# Stepwise changes to a minibinder against a bacterial DUF3224 protein

The target was a bacterial DUF3224 domain-containing protein.

Target sequence: MKTTFVKKHGLTFCLLLCIGGNVHAQTKSAIKSANTKERSVSKIAKGTFEVKVTPQPAEENVGDSAIGRMSLDKQFNGDLIANSKGQMLGFQGAIEGSGGYVAMERVTGTLNGKKGSFVLQHWGTMQGGKFEMNVSVVPDSGTGDLKGISGKMKIIIEGAEHFYEFEYSLRTGQ

Starting binder sequence: QLSSYTFAELMKMFEANGGNFDAFQKQLIKEVKEEFGEDSEEVKEVAENGELLRYMLIFYLQRQNQ

Predicted complex (target, then binder):
Amino acid sequence: MKTTFVKKHGLTFCLLLCIGGNVHAQTKSAIKSANTKERSVSKIAKGTFEVKVTPQPAEENVGDSAIGRMSLDKQFNGDLIANSKGQMLGFQGAIEGSGGYVAMERVTGTLNGKKGSFVLQHWGTMQGGKFEMNVSVVPDSGTGDLKGISGKMKIIIEGAEHFYEFEYSLRTGQ
Amino acid sequence: QLSSYTFAELMKMFEANGGNFDAFQKQLIKEVKEEFGEDSEEVKEVAENGELLRYMLIFYLQRQNQ
Repeated sequence: MKTTFVKKHGLTFCLLLCIGGNVHAQTKSAIKSANTKERSVSKIAKGTFEVKVTPQPAEENVGDSAIGRMSLDKQFNGDLIANSKGQMLGFQGAIEGSGGYVAMERVTGTLNGKKGSFVLQHWGTMQGGKFEMNVSVVPDSGTGDLKGISGKMKIIIEGAEHFYEFEYSLRTGQ
Repeated sequence: QLSSYTFAELMKMFEANGGNFDAFQKQLIKEVKEEFGEDSEEVKEVAENGELLRYMLIFYLQRQNQ
């Protein structure tokens, strides 16, 4: 069977069909087949940021007061020109040097010339001198020209400067 | 890894730097570079986990003031 490639028209398609005993068409769209091998190309955005971490007071009858609450405000410079606003929760218990945090923050601005927003989610742990930190894009949180963004951010501290390296990709056709 | 420092030792260094995180981070990186070398895995770990350490120091101080 010959498959004809036609870019301008959706010609042939495959339907998965389950009807009362007969299942049948395995027809695939030629346009769909031509585009199924889309490849997301990762890019690395680099720069610096400033961060303000502001303690938030406990509210009566809201949550556990042993879990700390902070607001986050960041200004990103470099390949990401943006500000962010977020919230953080953290805990350290009775065992010295053991604890963790989570956070979410909305980043709004321009990434390598593309305007929009996305949400970063964080988690981190400290135990016995071992540290782990993850900062990644919340799925489908991208808006504007950043729809379909995914990625992970590394943070690197050198003296008084806070550097980021943001490895990201955009899904084609968003 | 920072396994050669306890959290108590890190807190003492932080306090000796006047509670200034950037000054503390400079001292910590300098000491780790001198012991393990500038391109060591230990230096990389301090740099890559500095923001997490900052958050943990802030939460610790918040708890001490309750």

All structures and effects on binding were predicted computationally rather than measured.

## Design 1

Changing binder methionine 56 to serine was predicted to weaken binding and was not kept. From the third helix, methionine had reached target Gln92, Gly99, Gly100, Tyr101 and Met126. Serine retained only the Met126 contact and the backbone hydrogen bond to Gln92, probably leaving this patch underfilled.

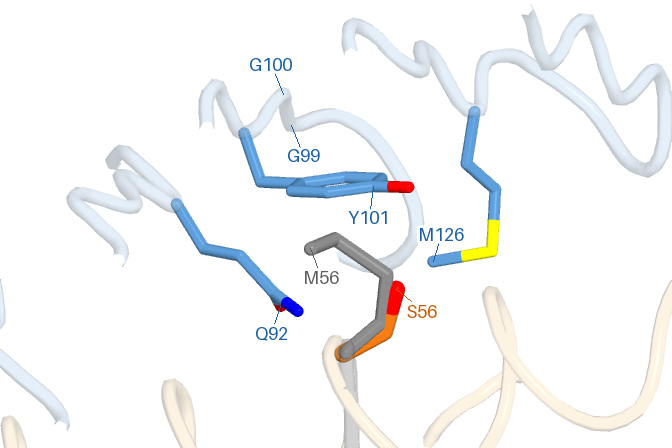
Methionine 56 (gray) to serine (orange), with target Gln92, Gly99, Gly100, Tyr101 and Met126 in blue. Only one of the repeated predictions is pictured each time, with dashes for its possible hydrogen bonds; the description keeps to bonds found in a majority of the models.

## Design 2

The glutamate 48 to isoleucine variant was expected to bind about as well as the starting design and was set aside. This third-helix position grazed target Lys154, Ile155 and Ile156 before, and only Ile155 afterward. Although the binder shifted, the hydrophobic replacement found little to rest against.

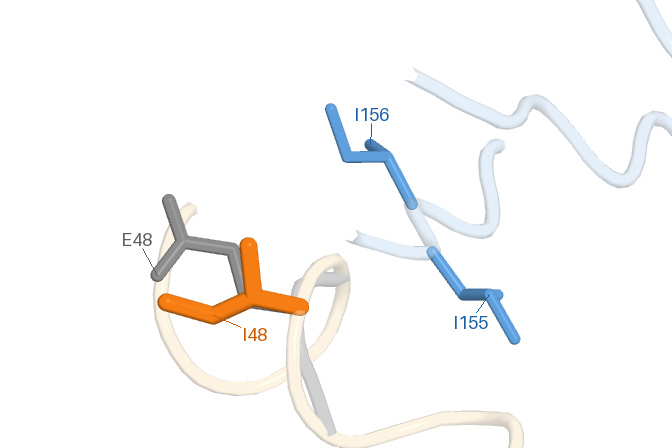
Glutamate 48 to isoleucine near target Ile155 and Ile156, with the old binder superimposed on the new pose.

## Design 3

With methionine 56 changed to proline, the binder was predicted to bind far worse, so methionine stayed. No reliable bound arrangement emerged. Proline lacks a backbone amide hydrogen and may have distorted the third helix, besides removing methionine's reach.

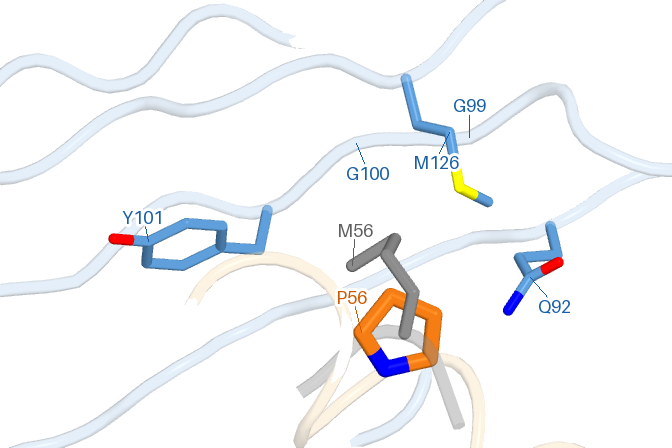
Methionine 56 to proline, overlaid on the earlier pose beside target Gln92, Tyr101 and Met126.

## Design 4

Changing leucine 52 to alanine appeared neutral for predicted binding and was not adopted. Leucine, in the third helix, had lain against target Tyr101, Gly124, Phe131 and Met133, whereas alanine reached only Phe131. The contacts did not explain why this loss was tolerated.

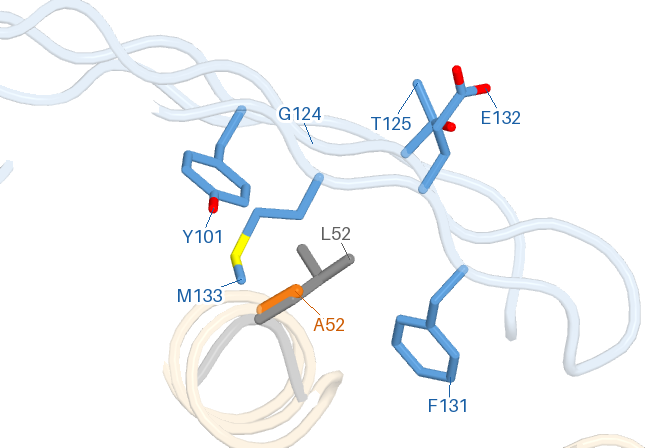
Leucine 52 to alanine, with target Tyr101, Gly124, Phe131 and Met133.

## Design 5

The glutamine 25 to asparagine variant was expected to bind better and became the best design so far. This second-helix residue exchanged contact with target Ile157 for a hydrogen bond to the backbone of target Gly159. The shorter amide may have been better placed to meet that loop.

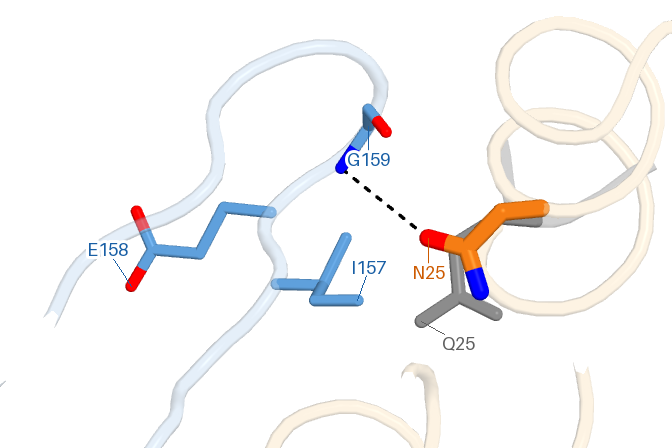
Glutamine 25 to asparagine, beside target Ile157, Glu158 and Gly159.

## Design 6

With tyrosine 60 changed to glutamate, the binder was predicted to bind better still, and the change was carried forward. The third-helix tyrosine had leaned on target Gln92, which glutamate scarcely reached, and binder Arg63 lost its hydrogen bond to the Gln92 backbone. These losses did not explain the gain, although a polar residue may have suited this peripheral position.

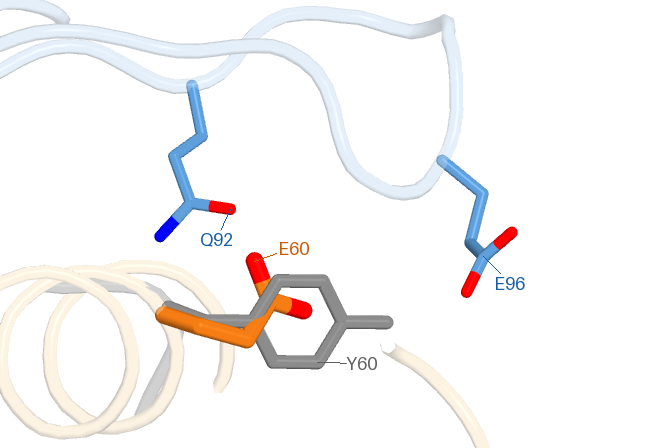
Tyrosine 60 to glutamate, near target Gln92 and Glu96.

## Design 7

Changing lysine 26 to valine, leucine 53 to valine and isoleucine 58 to leucine together improved predicted binding, and all three were kept. In the second helix, Val26 added target Ala160 to the existing Gly159 contact, and binder Phe21 now met target Ile157. In the third, binder Val53 still touched target Phe131, while Leu58 remained against target Val53 and Met70. A closer nonpolar fit by the second helix may have helped, but no single change could be credited.

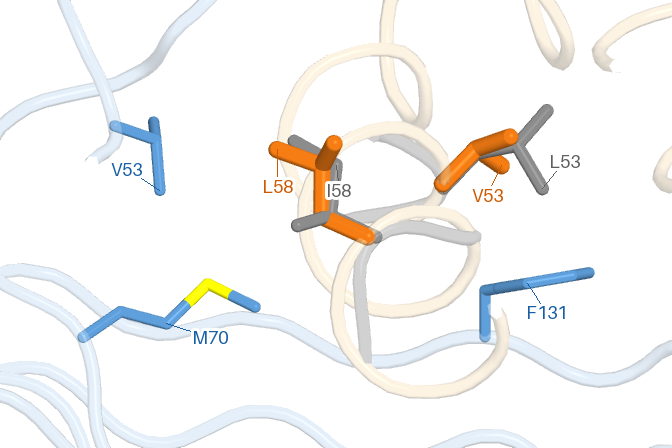
Isoleucine 58 to leucine and leucine 53 to valine, with target Val53, Met70 and Phe131.

## Design 8

The tyrosine 55 to glycine variant was expected to bind about as well as the best design so far and was not retained. The third-helix ring had covered target Val53, Leu72, Met88 and Tyr101, whereas glycine only skimmed Met88. New interactions, including a salt bridge from binder Glu51 to target Lys74, may have compensated, although that between binder Glu48 and target Lys154 disappeared.

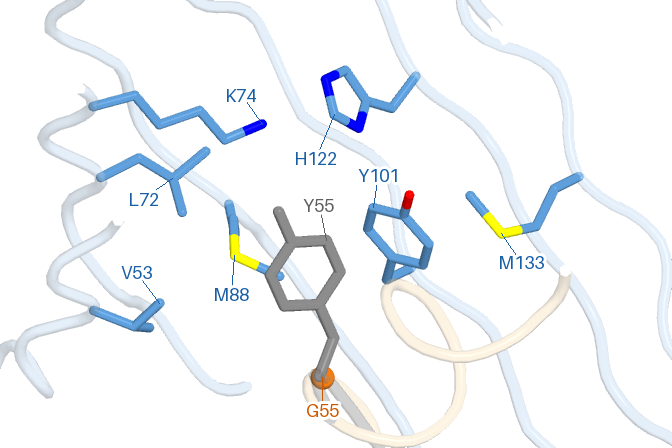
Tyrosine 55 to glycine, with target Val53, Leu72, Lys74, Met88 and Tyr101.

## Design 9

With alanine 47 changed to methionine, the binder was predicted to bind much as before, so alanine stayed. This third-helix position kept its backbone-to-backbone hydrogen bond with target Ile157, an interaction that requires no particular side chain. Methionine's added contacts with target Ile157 and Glu158 brought no evident benefit.

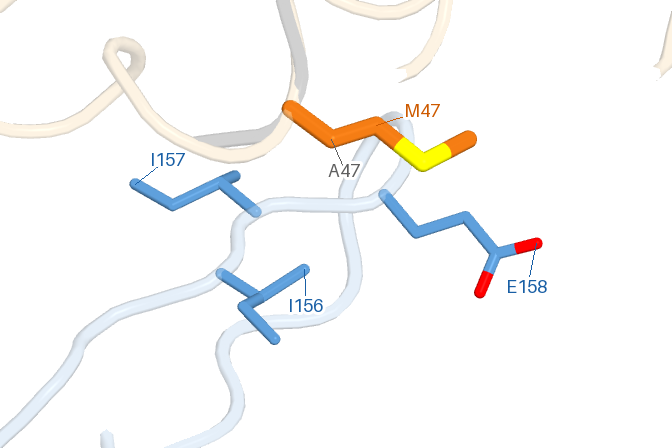
Alanine 47 to methionine, alongside target Ile156, Ile157 and Glu158.

## Design 10

Changing aspartate 22 to methionine reduced predicted binding and was discarded. The second-helix aspartate had touched target Ala160 and hydrogen-bonded to target His162. Methionine contacted both without that bond, binder Glu51 bonded to the histidine instead, and binder Asn25 no longer nestled against target Gly159. A short polar side chain may have fitted this site better.

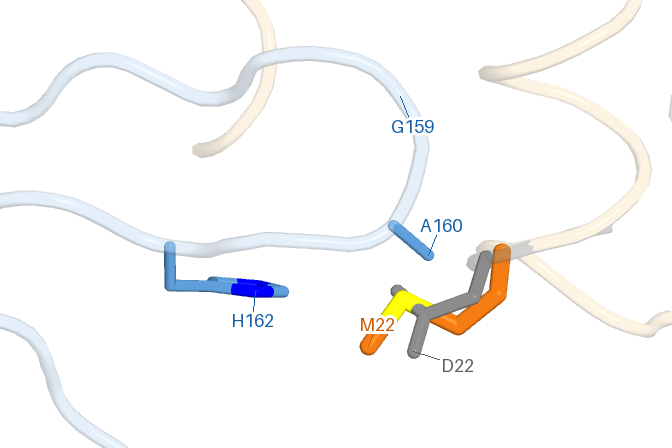
Aspartate 22 to methionine, with target Gly159, Ala160 and His162.

## Design 11

The glutamate 60 to aspartate variant was expected to bind about equally well, and glutamate was retained. Both acids made only glancing contact with target Gln92, so side-chain length probably mattered little.

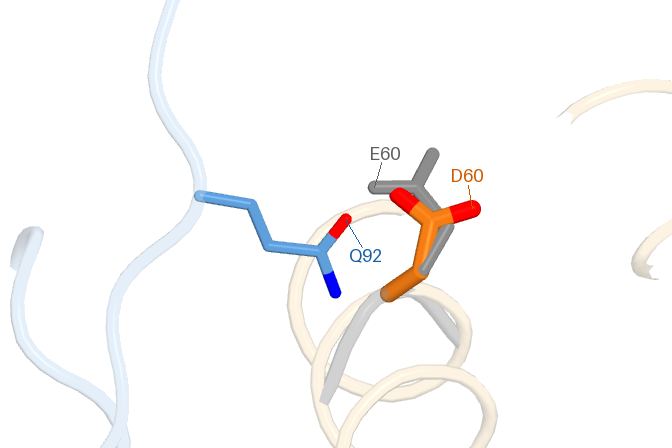
Glutamate 60 to aspartate, near target Gln92.

## Design 12

With phenylalanine 7 changed to alanine, aspartate 22 to leucine and asparagine 49 to tyrosine, the binder was predicted to bind far worse, and none was kept. In the first helix, Phe7 had contacted target Gln92, Gly97 and Met126, whereas alanine met only Glu96, with a backbone hydrogen bond. Leu22 lacked the hydrogen bond to target His162. Third-helix Tyr49 extended beyond target Phe131 to Glu132 and Met133. Losing the ring and the acid may both have hurt, but the three effects could not be separated.

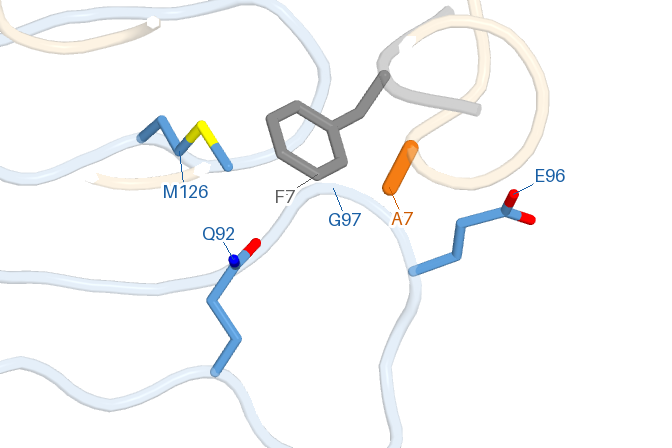
Phenylalanine 7 to alanine, with target Gln92, Glu96, Gly97 and Met126.

## Design 13

Changing glutamine 66 to lysine left predicted binding about level and was not adopted. The binder's last residue brushed target Ser65 before, and Ser65 and Gly68 afterward, probably too loosely for the new charge to matter.

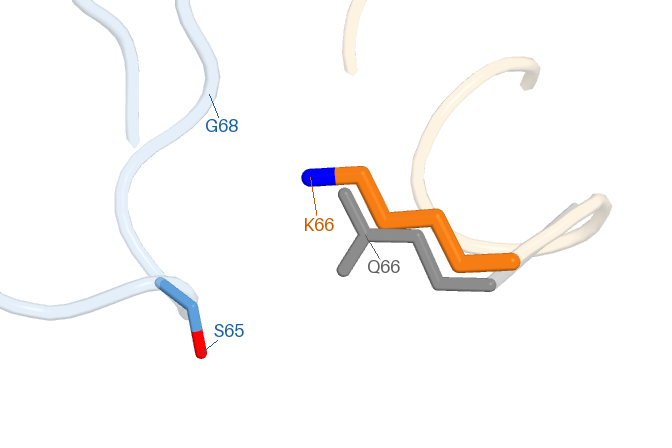
Glutamine 66 to lysine, near target Ser65 and Gly68.

## Design 14

The variant combining aspartate 22 to methionine, asparagine 25 to valine and arginine 63 to lysine was expected to bind less well and was dropped. Met22 and Val25 touched the target but gave up the hydrogen bonds to its His162 and Gly159, while third-helix Lys63 gained one to its Gln92 backbone. Methionine 22 had been unfavorable alone, so the other changes could not be blamed individually.

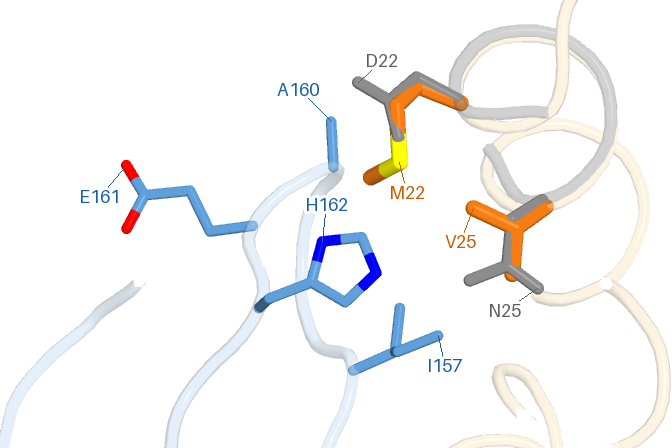
Aspartate 22 to methionine and asparagine 25 to valine near target Ile157, Ala160, Glu161 and His162, with the old binder superimposed on the new pose.

## Design 15

With phenylalanine 59 changed to leucine, the binder was predicted to bind similarly, and phenylalanine stayed. From the third helix, leucine still reached target Gly68, Met70, Met88 and Gly90, though not Arg69 or Leu89, suggesting that a smaller hydrophobic group sufficed. Binder Asp22 also lost its hydrogen bond to target His162, so that bond alone was unlikely to explain the preference for aspartate.

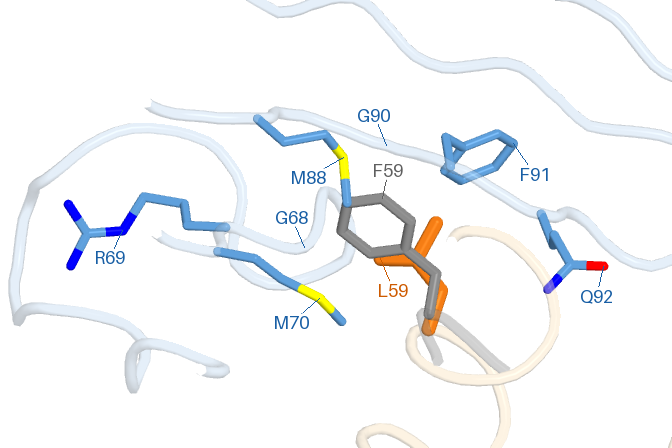
Phenylalanine 59 to leucine, with target Gly68, Arg69, Met70, Met88 and Gly90.

## Design 16

Changing isoleucine 29 to leucine, glutamate 51 to aspartate and glutamate 60 to asparagine together had little effect on predicted binding, and none was carried forward. Second-helix Leu29 stayed against target Glu158. Third-helix Asp51 lost target Phe49 but kept Met133, Ile155 and Ile157, and Asn60 still only grazed target Gln92. The largely preserved contacts were consistent with the outcome.

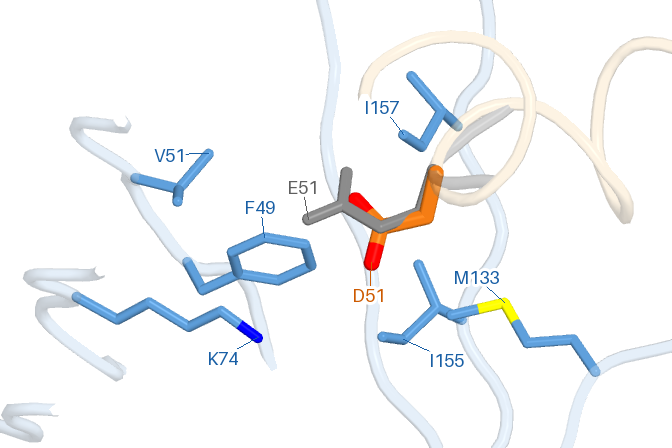
Glutamate 51 to aspartate, with target Phe49, Met133, Ile155 and Ile157.

## Design 17

The leucine 2 to methionine variant was expected to bind about as well as the best design so far and was not kept. Either side chain in this N-terminal loop rested on target Phe131, suggesting that both supplied adequate nonpolar surface.

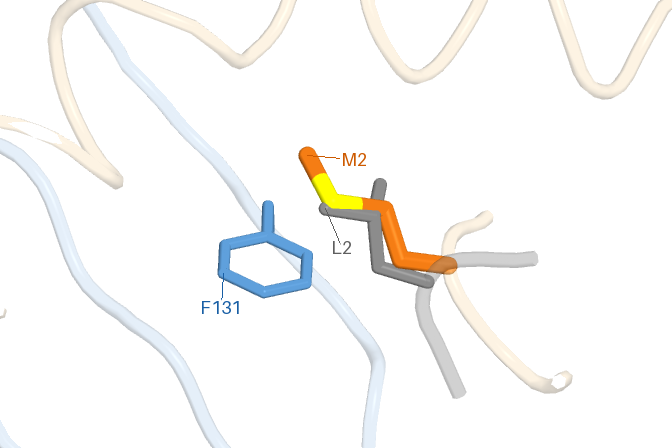
Leucine 2 to methionine, beside target Phe131.

## Final design

Design 7 was the best overall and was predicted to bind far better than the start, with a confidently modelled interface. It carried glutamine 25 to asparagine, lysine 26 to valine, leucine 53 to valine, isoleucine 58 to leucine and tyrosine 60 to glutamate.

Final binder sequence: QLSSYTFAELMKMFEANGGNFDAFNVQLIKEVKEEFGEDSEEVKEVAENGELVRYMLLFELQRQNQ

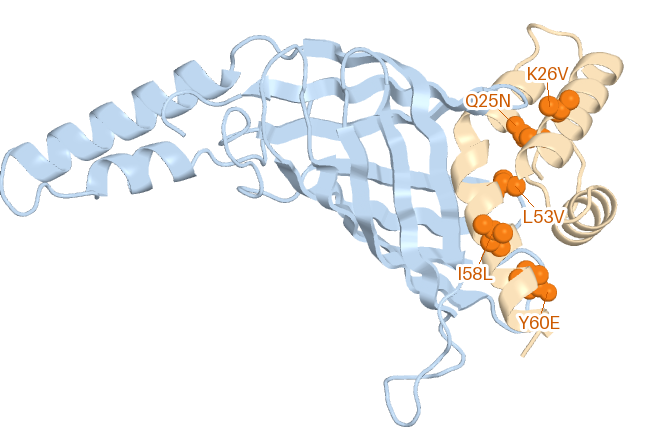
The final complex, with the target in pale blue, the binder in pale orange and side chains differing from the start as orange spheres.

## What the predictions favored

The predictions favored a third helix presenting hydrophobic side chains to the target's strands. Binder Met56, reaching target Tyr101 and Met126, appeared to need a long, nonpolar, helix-compatible side chain. Binder Leu52, Tyr55 and Phe59 also made broad contacts, yet each could be shortened individually at little predicted cost. First-helix Phe7 adjoined this patch but was never tested alone.

Around target Gly159 to His162, the predictions favored short hydrogen-bonding residues, namely aspartate at binder position 22 and asparagine at 25. At binder position 60, glutamate was preferred to tyrosine, and aspartate served about as well. The changes to avoid were serine and especially proline at 56, and a bulky hydrophobic residue at 22, which accompanied weaker predicted binding every time it appeared.